# Side-chain swaps in a nanobody against a DUF3253 protein

The target is a DUF3253 domain-containing protein from Didymodactylos carnosus.

Target sequence: MSIVRIDSIAIRDSLLKFGEKRGLTKTFCPSEVARQLYGEKDEGWRELMQPVRDEAKKLINENLLVCIQQGQITDIEKARGPIRLQIKK

Starting nanobody, numbered sequentially along the chain: DVQLQASGGGSVQAGGSLRLSCVASQNIEDFFNQGWYRQVPGSQRERVALIIDSSKQYAGSVEGRFTISRDNAKNSIYLQMNNLKPEDSAVYYCRANDFKPYWGQGTQVTVSS

Modelled complex:
């Protein structure tokens, strides 16, 4: 079933767990989180991409994550194209 | 590698209950998520229930009837299935998902009308 209802708390918890497991020196992308939350082989994880980005933005505003693009900390609101996330101390 | 052993399947009449268990060979609490999936022959495996840290998610077709739980001291996850229907008949697989997924061998659930 491609219709997946994953609430924002679950998305938030997954983002933080990814950051924790990757640590302070590595990054992860929103699509990794969406794929893990979705858990099926089809393309339905794409429907989670916007909710994942929305929750990532909240965590960045809380100073829990940073947005990285081409090795640089970037404003997630202004970033164009693929982004990475990293846990903040 | 992590090994998962699922059990608790069987045959039951519609309206009945079953409890599935899945024991991991190590602590899986820190994995990204843990869950139950099911598959009928000829179909893709579908997600039934998922634990993501403190959150639980269910497929709409089982919400209100199934309950997933985790006992970290026993490295186990469970699926309590109540008010079973013939369409719940499937092989049920537990999954512990870290940087790669680990699957149990499956346990058959058969619900007769």
């Amino acid at each position: 079933m491609s219709i997946v209802r994953i609430d924002s708390i679950a998305i938030r918890d997954s983002l933080l767990k990814f950051g924790e497991k990757r640590g302070l020196t590595k990054t992860f992308c929103p699509s990794e989180v969406a794929r893990q939350l979705y858990g099926e082989k089809d393309e339905g994880w794409r429907e989670l991409m916007q909710p994942v980005r929305d929750e990532a933005k909240k965590l960045i505003n809380e100073n829990l994550l940073v947005c990285i693009q081409q090795g640089q900390i970037t404003d997630i609101e202004k970033a164009r194209g693929p982004i990475r996330l990293q846990i903040k101390k | 590698d992590v090994q998962l052993q699922a059990s608790g399947g069987g045959s039951v009449q519609a309206g009945g209950s079953l409890r599935l268990s899945c024991v991991a060979s190590q602590n899986i609490e820190d994995f990204f998520n843990q869950g139950w999936y099911r598959q009928v022959p000829g179909s893709q495996r579908e997600r039934v229930a998922l634990i993501i840290d403190s959150s639980k998610q269910y497929a709409g077709s089982v919400e209100g009837r199934f309950t997933i739980s985790r006992d970290n001291a026993k490295n186990s996850i469970y699926l309590q299935m109540n008010n079973l229907k013939p369409e719940d008949s499937a092989v049920y697989y537990c999954r512990a998902n870290d940087f790669k997924p680990y699957w149990g061998q499956g346990t058959q659930v058969t619900v007769s009308s």

Every structure and binding outcome here comes from prediction rather than measurement.

## F32G + N33V + F99Q

In the binder's CDR1, F32 rests against target K17, F18 and K21, while N33 hydrogen-bonds to the backbone of target Q36. F99, in CDR3, also leans on target K21.

As a result of these swaps, predicted affinity drops, and the starting design stays. The mutant has no reliable docked position. Removing both rings and an amide probably costs packing and hydrogen bonding together.

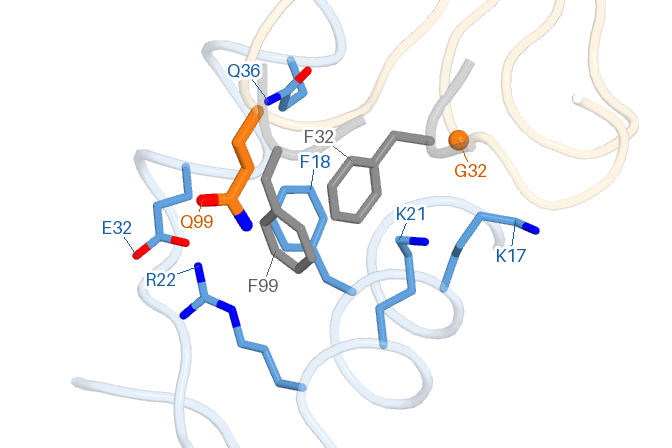
F99Q and F32G overlaid on the earlier pose near target K17, F18, K21 and Q36, with old side chains gray, new ones orange and target residues blue. Throughout, dashed lines are the polar contacts of just the one model drawn; the discussion ignores those that don't recur across predictions.

## F32P + L50P

Binder F32 covers the target's K17/F18/K21 patch, whereas L50, in CDR2, only grazes target L37.

Owing to this pair, the modelled complex weakens, and both swaps are dropped. No convincing pose emerges. Proline lacks a backbone NH and restricts the chain, so either swap could distort the binding surface.

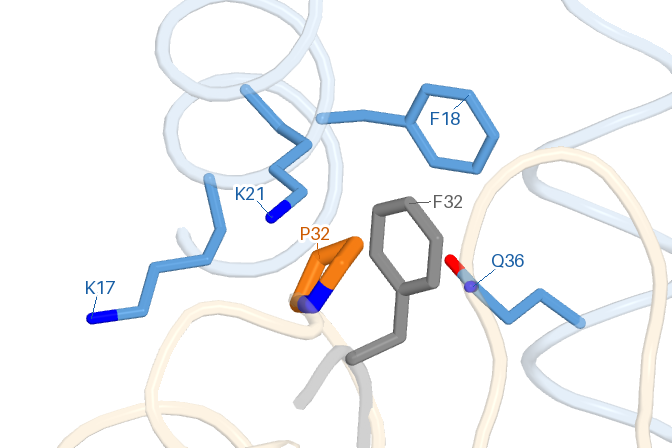
F32P beside target K17, F18, K21 and Q36.

## S55R + R95H

Binder S55, in CDR2, sits against target A10. R95, in CDR3, touches target G39 and hydrogen-bonds to its backbone.

S55R + R95H is expected to weaken binding, so the starting design remains. The mutant's placement is uncertain. Arginine may crowd the space serine occupies, or histidine may be too short to reach the target backbone.

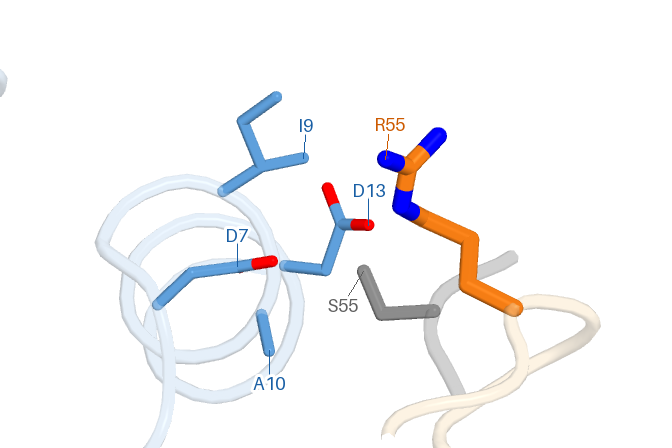
S55R near target D7, I9, A10 and D13.

## F31M + F32P + S54N

Binder F31 and S54 only brush target K17 and D13, respectively. F32 makes the substantial contact, with target K17, F18 and K21.

These swaps probably impair binding and are discarded. Again there is no dependable pose. Every mutant so far that removes the F32 ring has suffered, which makes it a suspect, although it never changes alone.

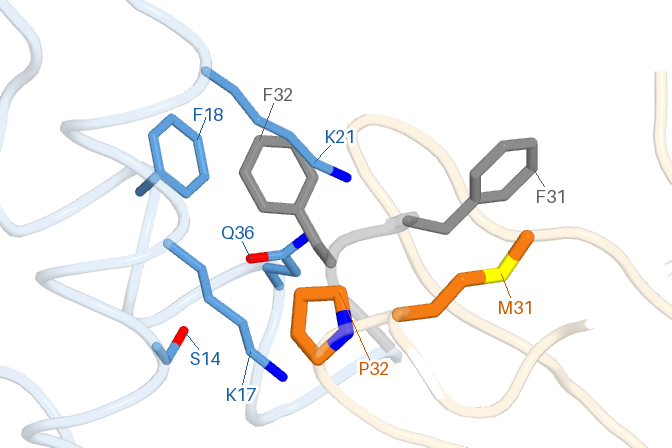
F32P and F31M near target S14, K17, F18 and K21.

## D53N + Q57N

Both swaps are in CDR2. Binder D53 lies against target D13, putting two negative charges close together, and Q57 touches target I6.

As a result of D53N + Q57N, predicted affinity rises sharply, making this the best design so far.

The binder shifts position. N53 hydrogen-bonds to target S14, K17 and the backbone of A10. N57 sits against target V4 and bonds to the backbone of R5. In the framework, binder Y37 gains a hydrogen bond and R47 a salt bridge, both with target E40.

Asparagine is about the size of aspartate but is neutral and can donate hydrogen bonds, so it plausibly relieves the repulsion. The shorter amide at 57 may matter too, and this mutant cannot separate them.

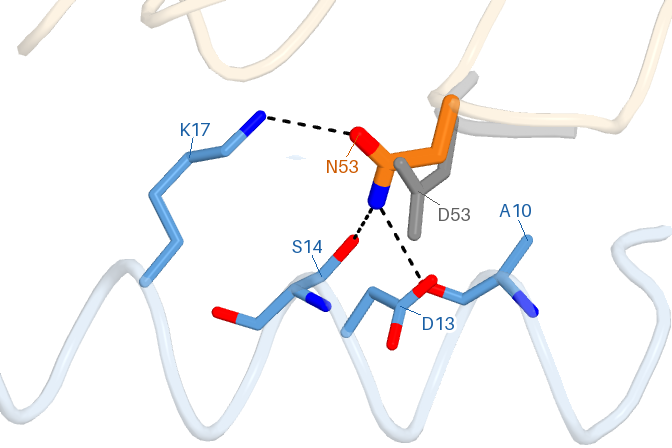
D53N near target A10, D13, S14 and K17, with the old binder overlaid on the new pose.

## Q34M + S55T + N97V

Binder Q34, in CDR1, has no consistent target contact. S55 now touches target I6 and hydrogen-bonds to both the side chain and backbone of D7. N97, in CDR3, bonds to both parts of target Q36.

Owing to these swaps, the modelled complex weakens considerably, and the D53N + Q57N design stays.

The pose moves, leaving T55 against target A10 and V97 against Q36 without their old hydrogen bonds. M34 still finds no partner, and binder N33 loses its bonds to the target backbone. Valine's side chain cannot hydrogen-bond, and threonine's extra methyl may misplace its hydroxyl.

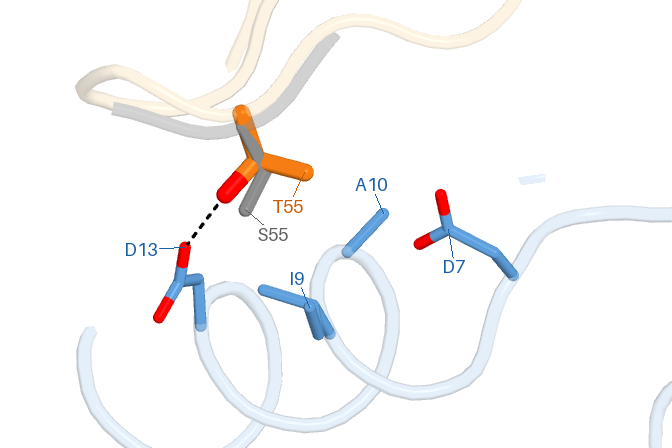
S55T near target D7, I9, A10 and D13, with the old binder overlaid on the new pose.

## S55Q + N57L + A59M

Binder S55 holds target I6 and D7, and N57 contacts V4 and the R5 backbone. A59, further along CDR2, has no regular partner.

This combination is expected to improve binding and becomes the best design so far.

Q55 bonds to the backbone of target R5 and D7 while lying against I6 and D7. L57 nestles against target M1 and R5, binder L50 also picks up M1, and M59 just skims it. Glutamine seems to take over the backbone bond that leucine cannot make, while the nonpolar side chains gather around the target's N-terminus.

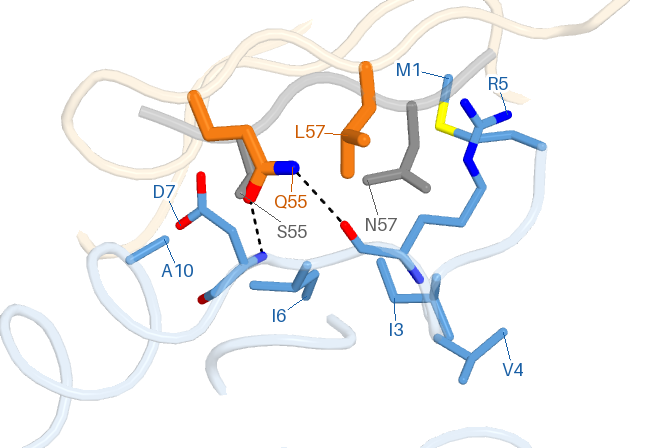
S55Q and N57L along target M1, V4, R5, I6 and D7.

## N53G + L57Y + D98H

Binder N53 touches target D13 and hydrogen-bonds to S14, K17 and the A10 backbone. L57 lies on target M1 and R5, and D98, in CDR3, forms a salt bridge with target K21.

These swaps probably impair binding severely, and none is kept.

In a shifted pose, G53 hardly reaches target D13, and H98 touches K21 without a salt bridge. Y57 contacts target V4, D7 and A10 and hydrogen-bonds to D7. Those new contacts apparently cannot offset the lost amide and charge pair, and the bulky ring may itself displace the binder.

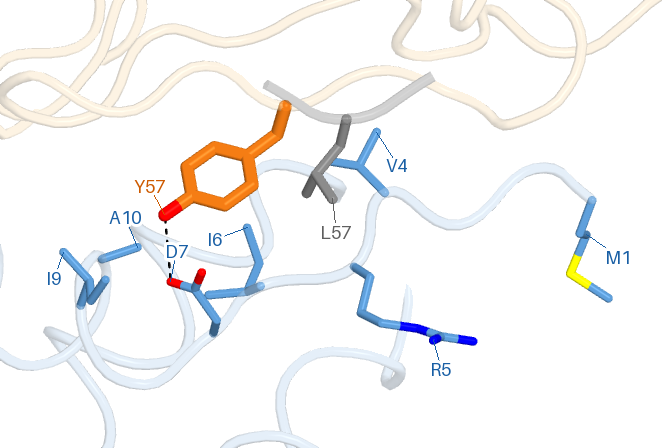
L57Y near target M1, V4, R5, D7 and A10.

## I52V + M59R

In CDR2, binder I52 rests on target I6 and A10, and M59 has only a glancing contact with target M1.

As a result of this pair, predicted affinity is essentially neither gained nor lost, so the S55Q + N57L + A59M design stays.

V52 keeps both of isoleucine's partners, suggesting the extra carbon is dispensable. R59 makes no lasting contact. Binder L50 and L57 lose target M1, while R47 gains I3 and E40, perhaps an even trade.

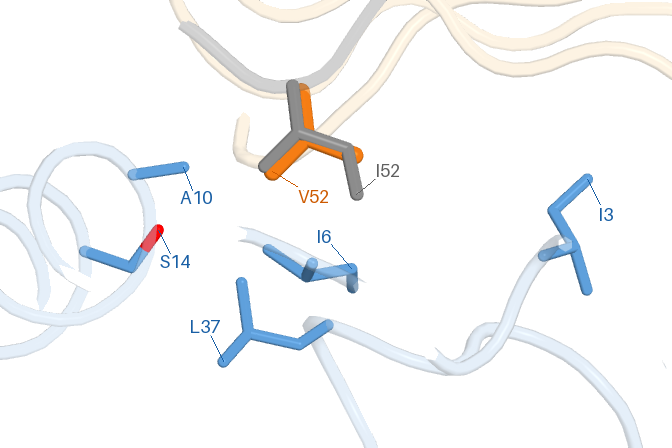
I52V near target I6, A10 and L37.

## F32N + M59D + F99Y

Binder F32 contacts target K17, F18, K21 and Q36. F99 lies against target F18 and K21 and bonds to Q36 through its own backbone. M59 skims target M1.

Owing to these swaps, the modelled complex becomes much weaker, and they are dropped. No trustworthy pose is found. A small polar asparagine is probably a poor cover for target F18 and the lysines' hydrocarbon stems, though the other swaps may contribute.

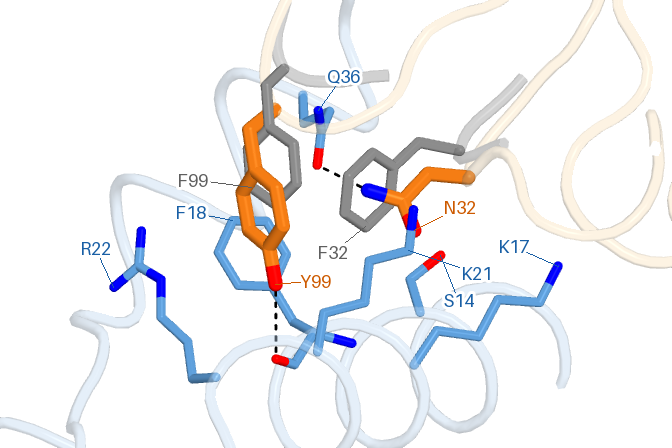
F32N and F99Y near target K17, F18, K21 and Q36.

## L57V + R95T

Binder L57 sits against target M1 and R5, and R95 hydrogen-bonds to the backbone of target G39.

L57V + R95T is expected to weaken binding, leaving the best design so far unchanged.

V57 touches target V4 instead, and T95 has no consistent contact. Binder Y37 loses its bond to target E40, although R47 gains a salt bridge with target D42. Both replacements are shorter, so lost reach is a plausible cause.

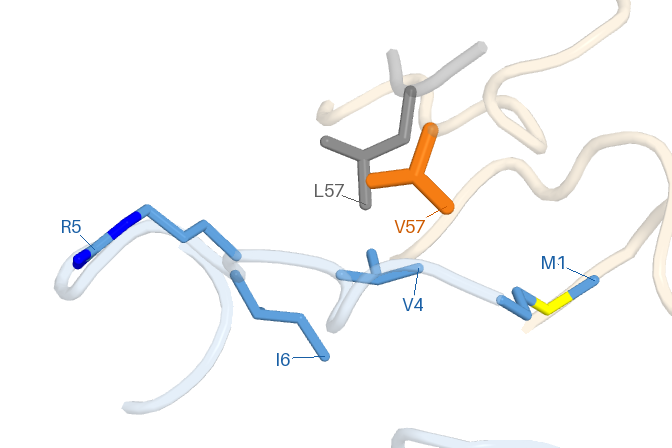
L57V near target M1, V4, R5 and I6.

## I52V + Q55S + L57N

Binder I52 touches target I6 and A10, Q55 bonds to the backbone of target R5 and D7, and L57 lies on target M1 and R5. The swaps at 55 and 57 restore earlier residues.

Together they probably improve binding, and this becomes the best design so far.

V52 keeps target I6. S55 recovers its bonds to target D7, and N57 its contacts with V4 and the R5 backbone. Binder N53 loses its bond to the target A10 backbone.

This mutant differs from the D53N + Q57N design only by I52V and A59M, so one or both presumably help when serine and asparagine are present. The contacts do not make clear why.

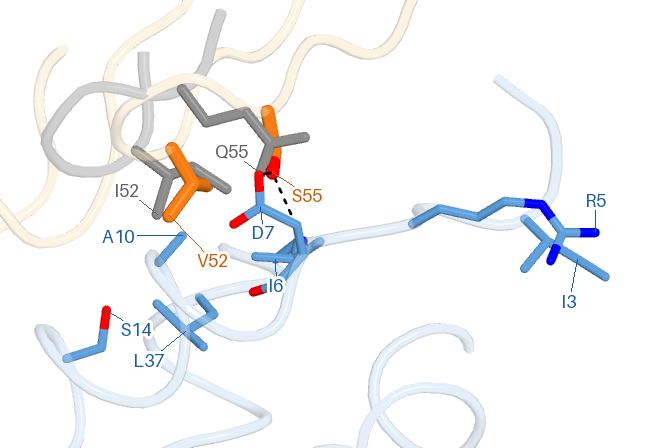
Q55S and I52V near target R5, I6, D7 and A10.

## F32L + F99L

Binder F32 and F99 both lie against target F18 and K21. F32 also touches target K17 and Q36, and the F99 backbone bonds to Q36.

As a result of these swaps, predicted affinity falls steeply, and both phenylalanines stay.

The leucines still reach target F18 and K21, but both lose Q36. The pose shifts, and binder N33 loses its bonds to the backbone of target Q36 and L37. Hydrophobicity alone seems insufficient: at least one of the broad, flat rings may position the binder for the neighboring hydrogen bonds.

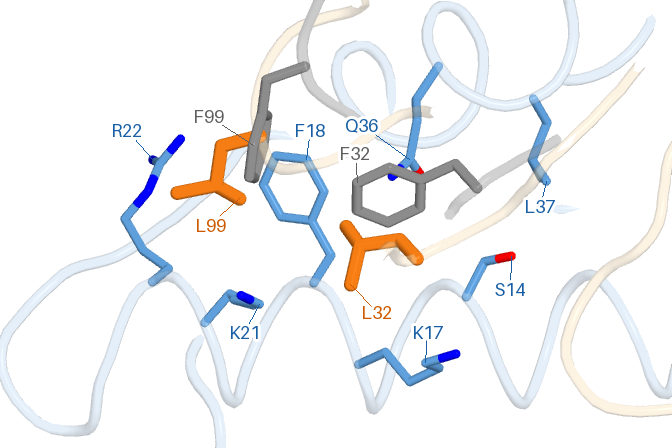
F32L and F99L near target K17, F18, K21, Q36 and L37.

## D30T + L50I + S55R

Binder D30, in CDR1, bonds to target K21 through its backbone. L50 rests on target M1 and V4, and S55 holds target I6 and D7.

Owing to this combination, the modelled complex weakens greatly, and it is set aside. The mutant cannot be placed with confidence. Arginine at 55 again accompanies a loss, despite the acidic target D7 nearby. Length alone is an unlikely explanation, since glutamine fits there, so its larger charged tip or the other swaps may be responsible.

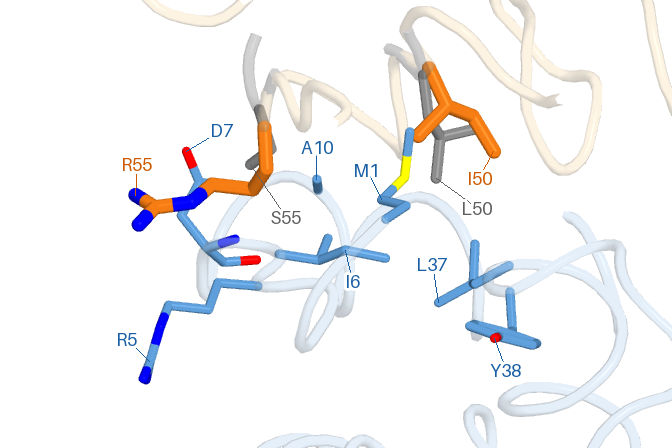
S55R and L50I overlaid on the earlier pose near target M1, R5, I6 and D7.

## N53A + S55A + Y58Q

All three positions are in CDR2. Binder N53 touches target A10, S55 hydrogen-bonds to target D7, and Y58 only grazes target M1.

These swaps are expected to weaken binding substantially and are not carried forward. No reliable pose results. Alanine removes the hydroxyl that engages target D7 and the amide at 53, while losing Y58 could disturb the binder's own structure.

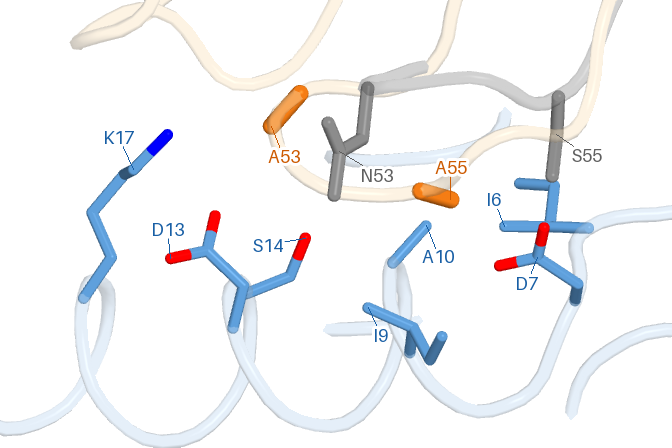
S55A and N53A overlaid on the earlier pose near target I6, D7, A10 and D13.

## S55T + F99Y

Binder S55 touches target I6 and bonds to the side chain and backbone of D7. F99 contacts target F18 and K21, with a backbone bond to Q36.

Though each swap adds just one small group, the pair probably impairs binding badly, and neither is kept.

Y99 retains phenylalanine's contacts. T55 still bonds to the side chain of target D7, but loses the backbone bond and trades I6 for R5. That points toward threonine's branching as the problem, although tyrosine's hydroxyl is not ruled out.

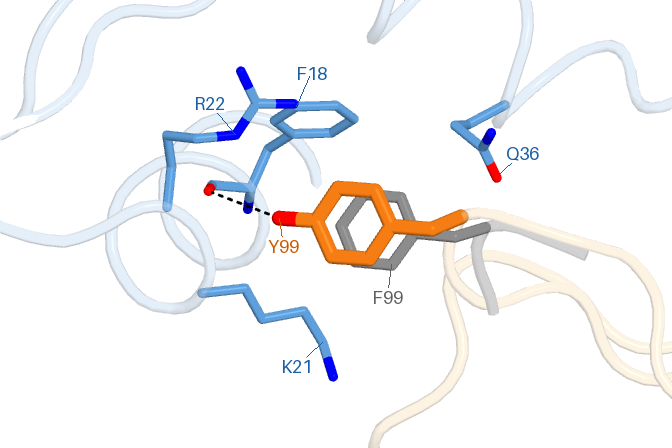
F99Y near target F18, K21, R22 and Q36.

## What this target wants from a binder

The best design overall carries I52V + D53N + Q57N + A59M. It has a confidently modelled interface and far better predicted binding than the start.

Final sequence: DVQLQASGGGSVQAGGSLRLSCVASQNIEDFFNQGWYRQVPGSQRERVALIVNSSKNYMGSVEGRFTISRDNAKNSIYLQMNNLKPEDSAVYYCRANDFKPYWGQGTQVTVSS

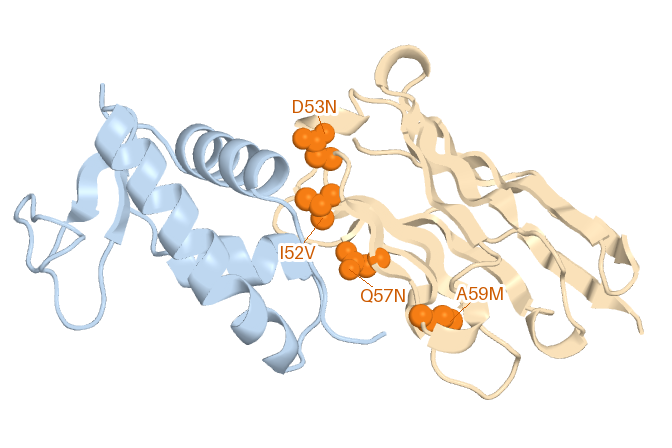
The whole final complex, with the target pale blue, the binder pale orange and side chains that differ from the start as orange spheres.

Every mutant combines swaps, so preferences at single positions are inferences.

The predictions favor phenylalanine at binder positions 32 and 99, covering target F18 and K21, with D98 supplying a salt bridge to K21. Around target Q36 to E40 they favor polar side chains with the right reach: binder N33 and N97 for Q36, R95 for the G39 backbone, and framework Y37 and R47 for E40.

In CDR2 they favor neutral asparagine at 53, near acidic target D13. Position 55 does best with a neutral, unbranched hydrogen-bonding side chain for target D7. Serine there with asparagine at 57 leads, and glutamine with leucine is an alternative. Binder L50 and V52 provide nonpolar contact with target M1, V4 and I6, while position 59 appears more tolerant.

The predictions argue against a negative charge at binder position 53, against threonine, arginine or alanine at 55, and against shortening R95 or removing the rings at 32 and 99.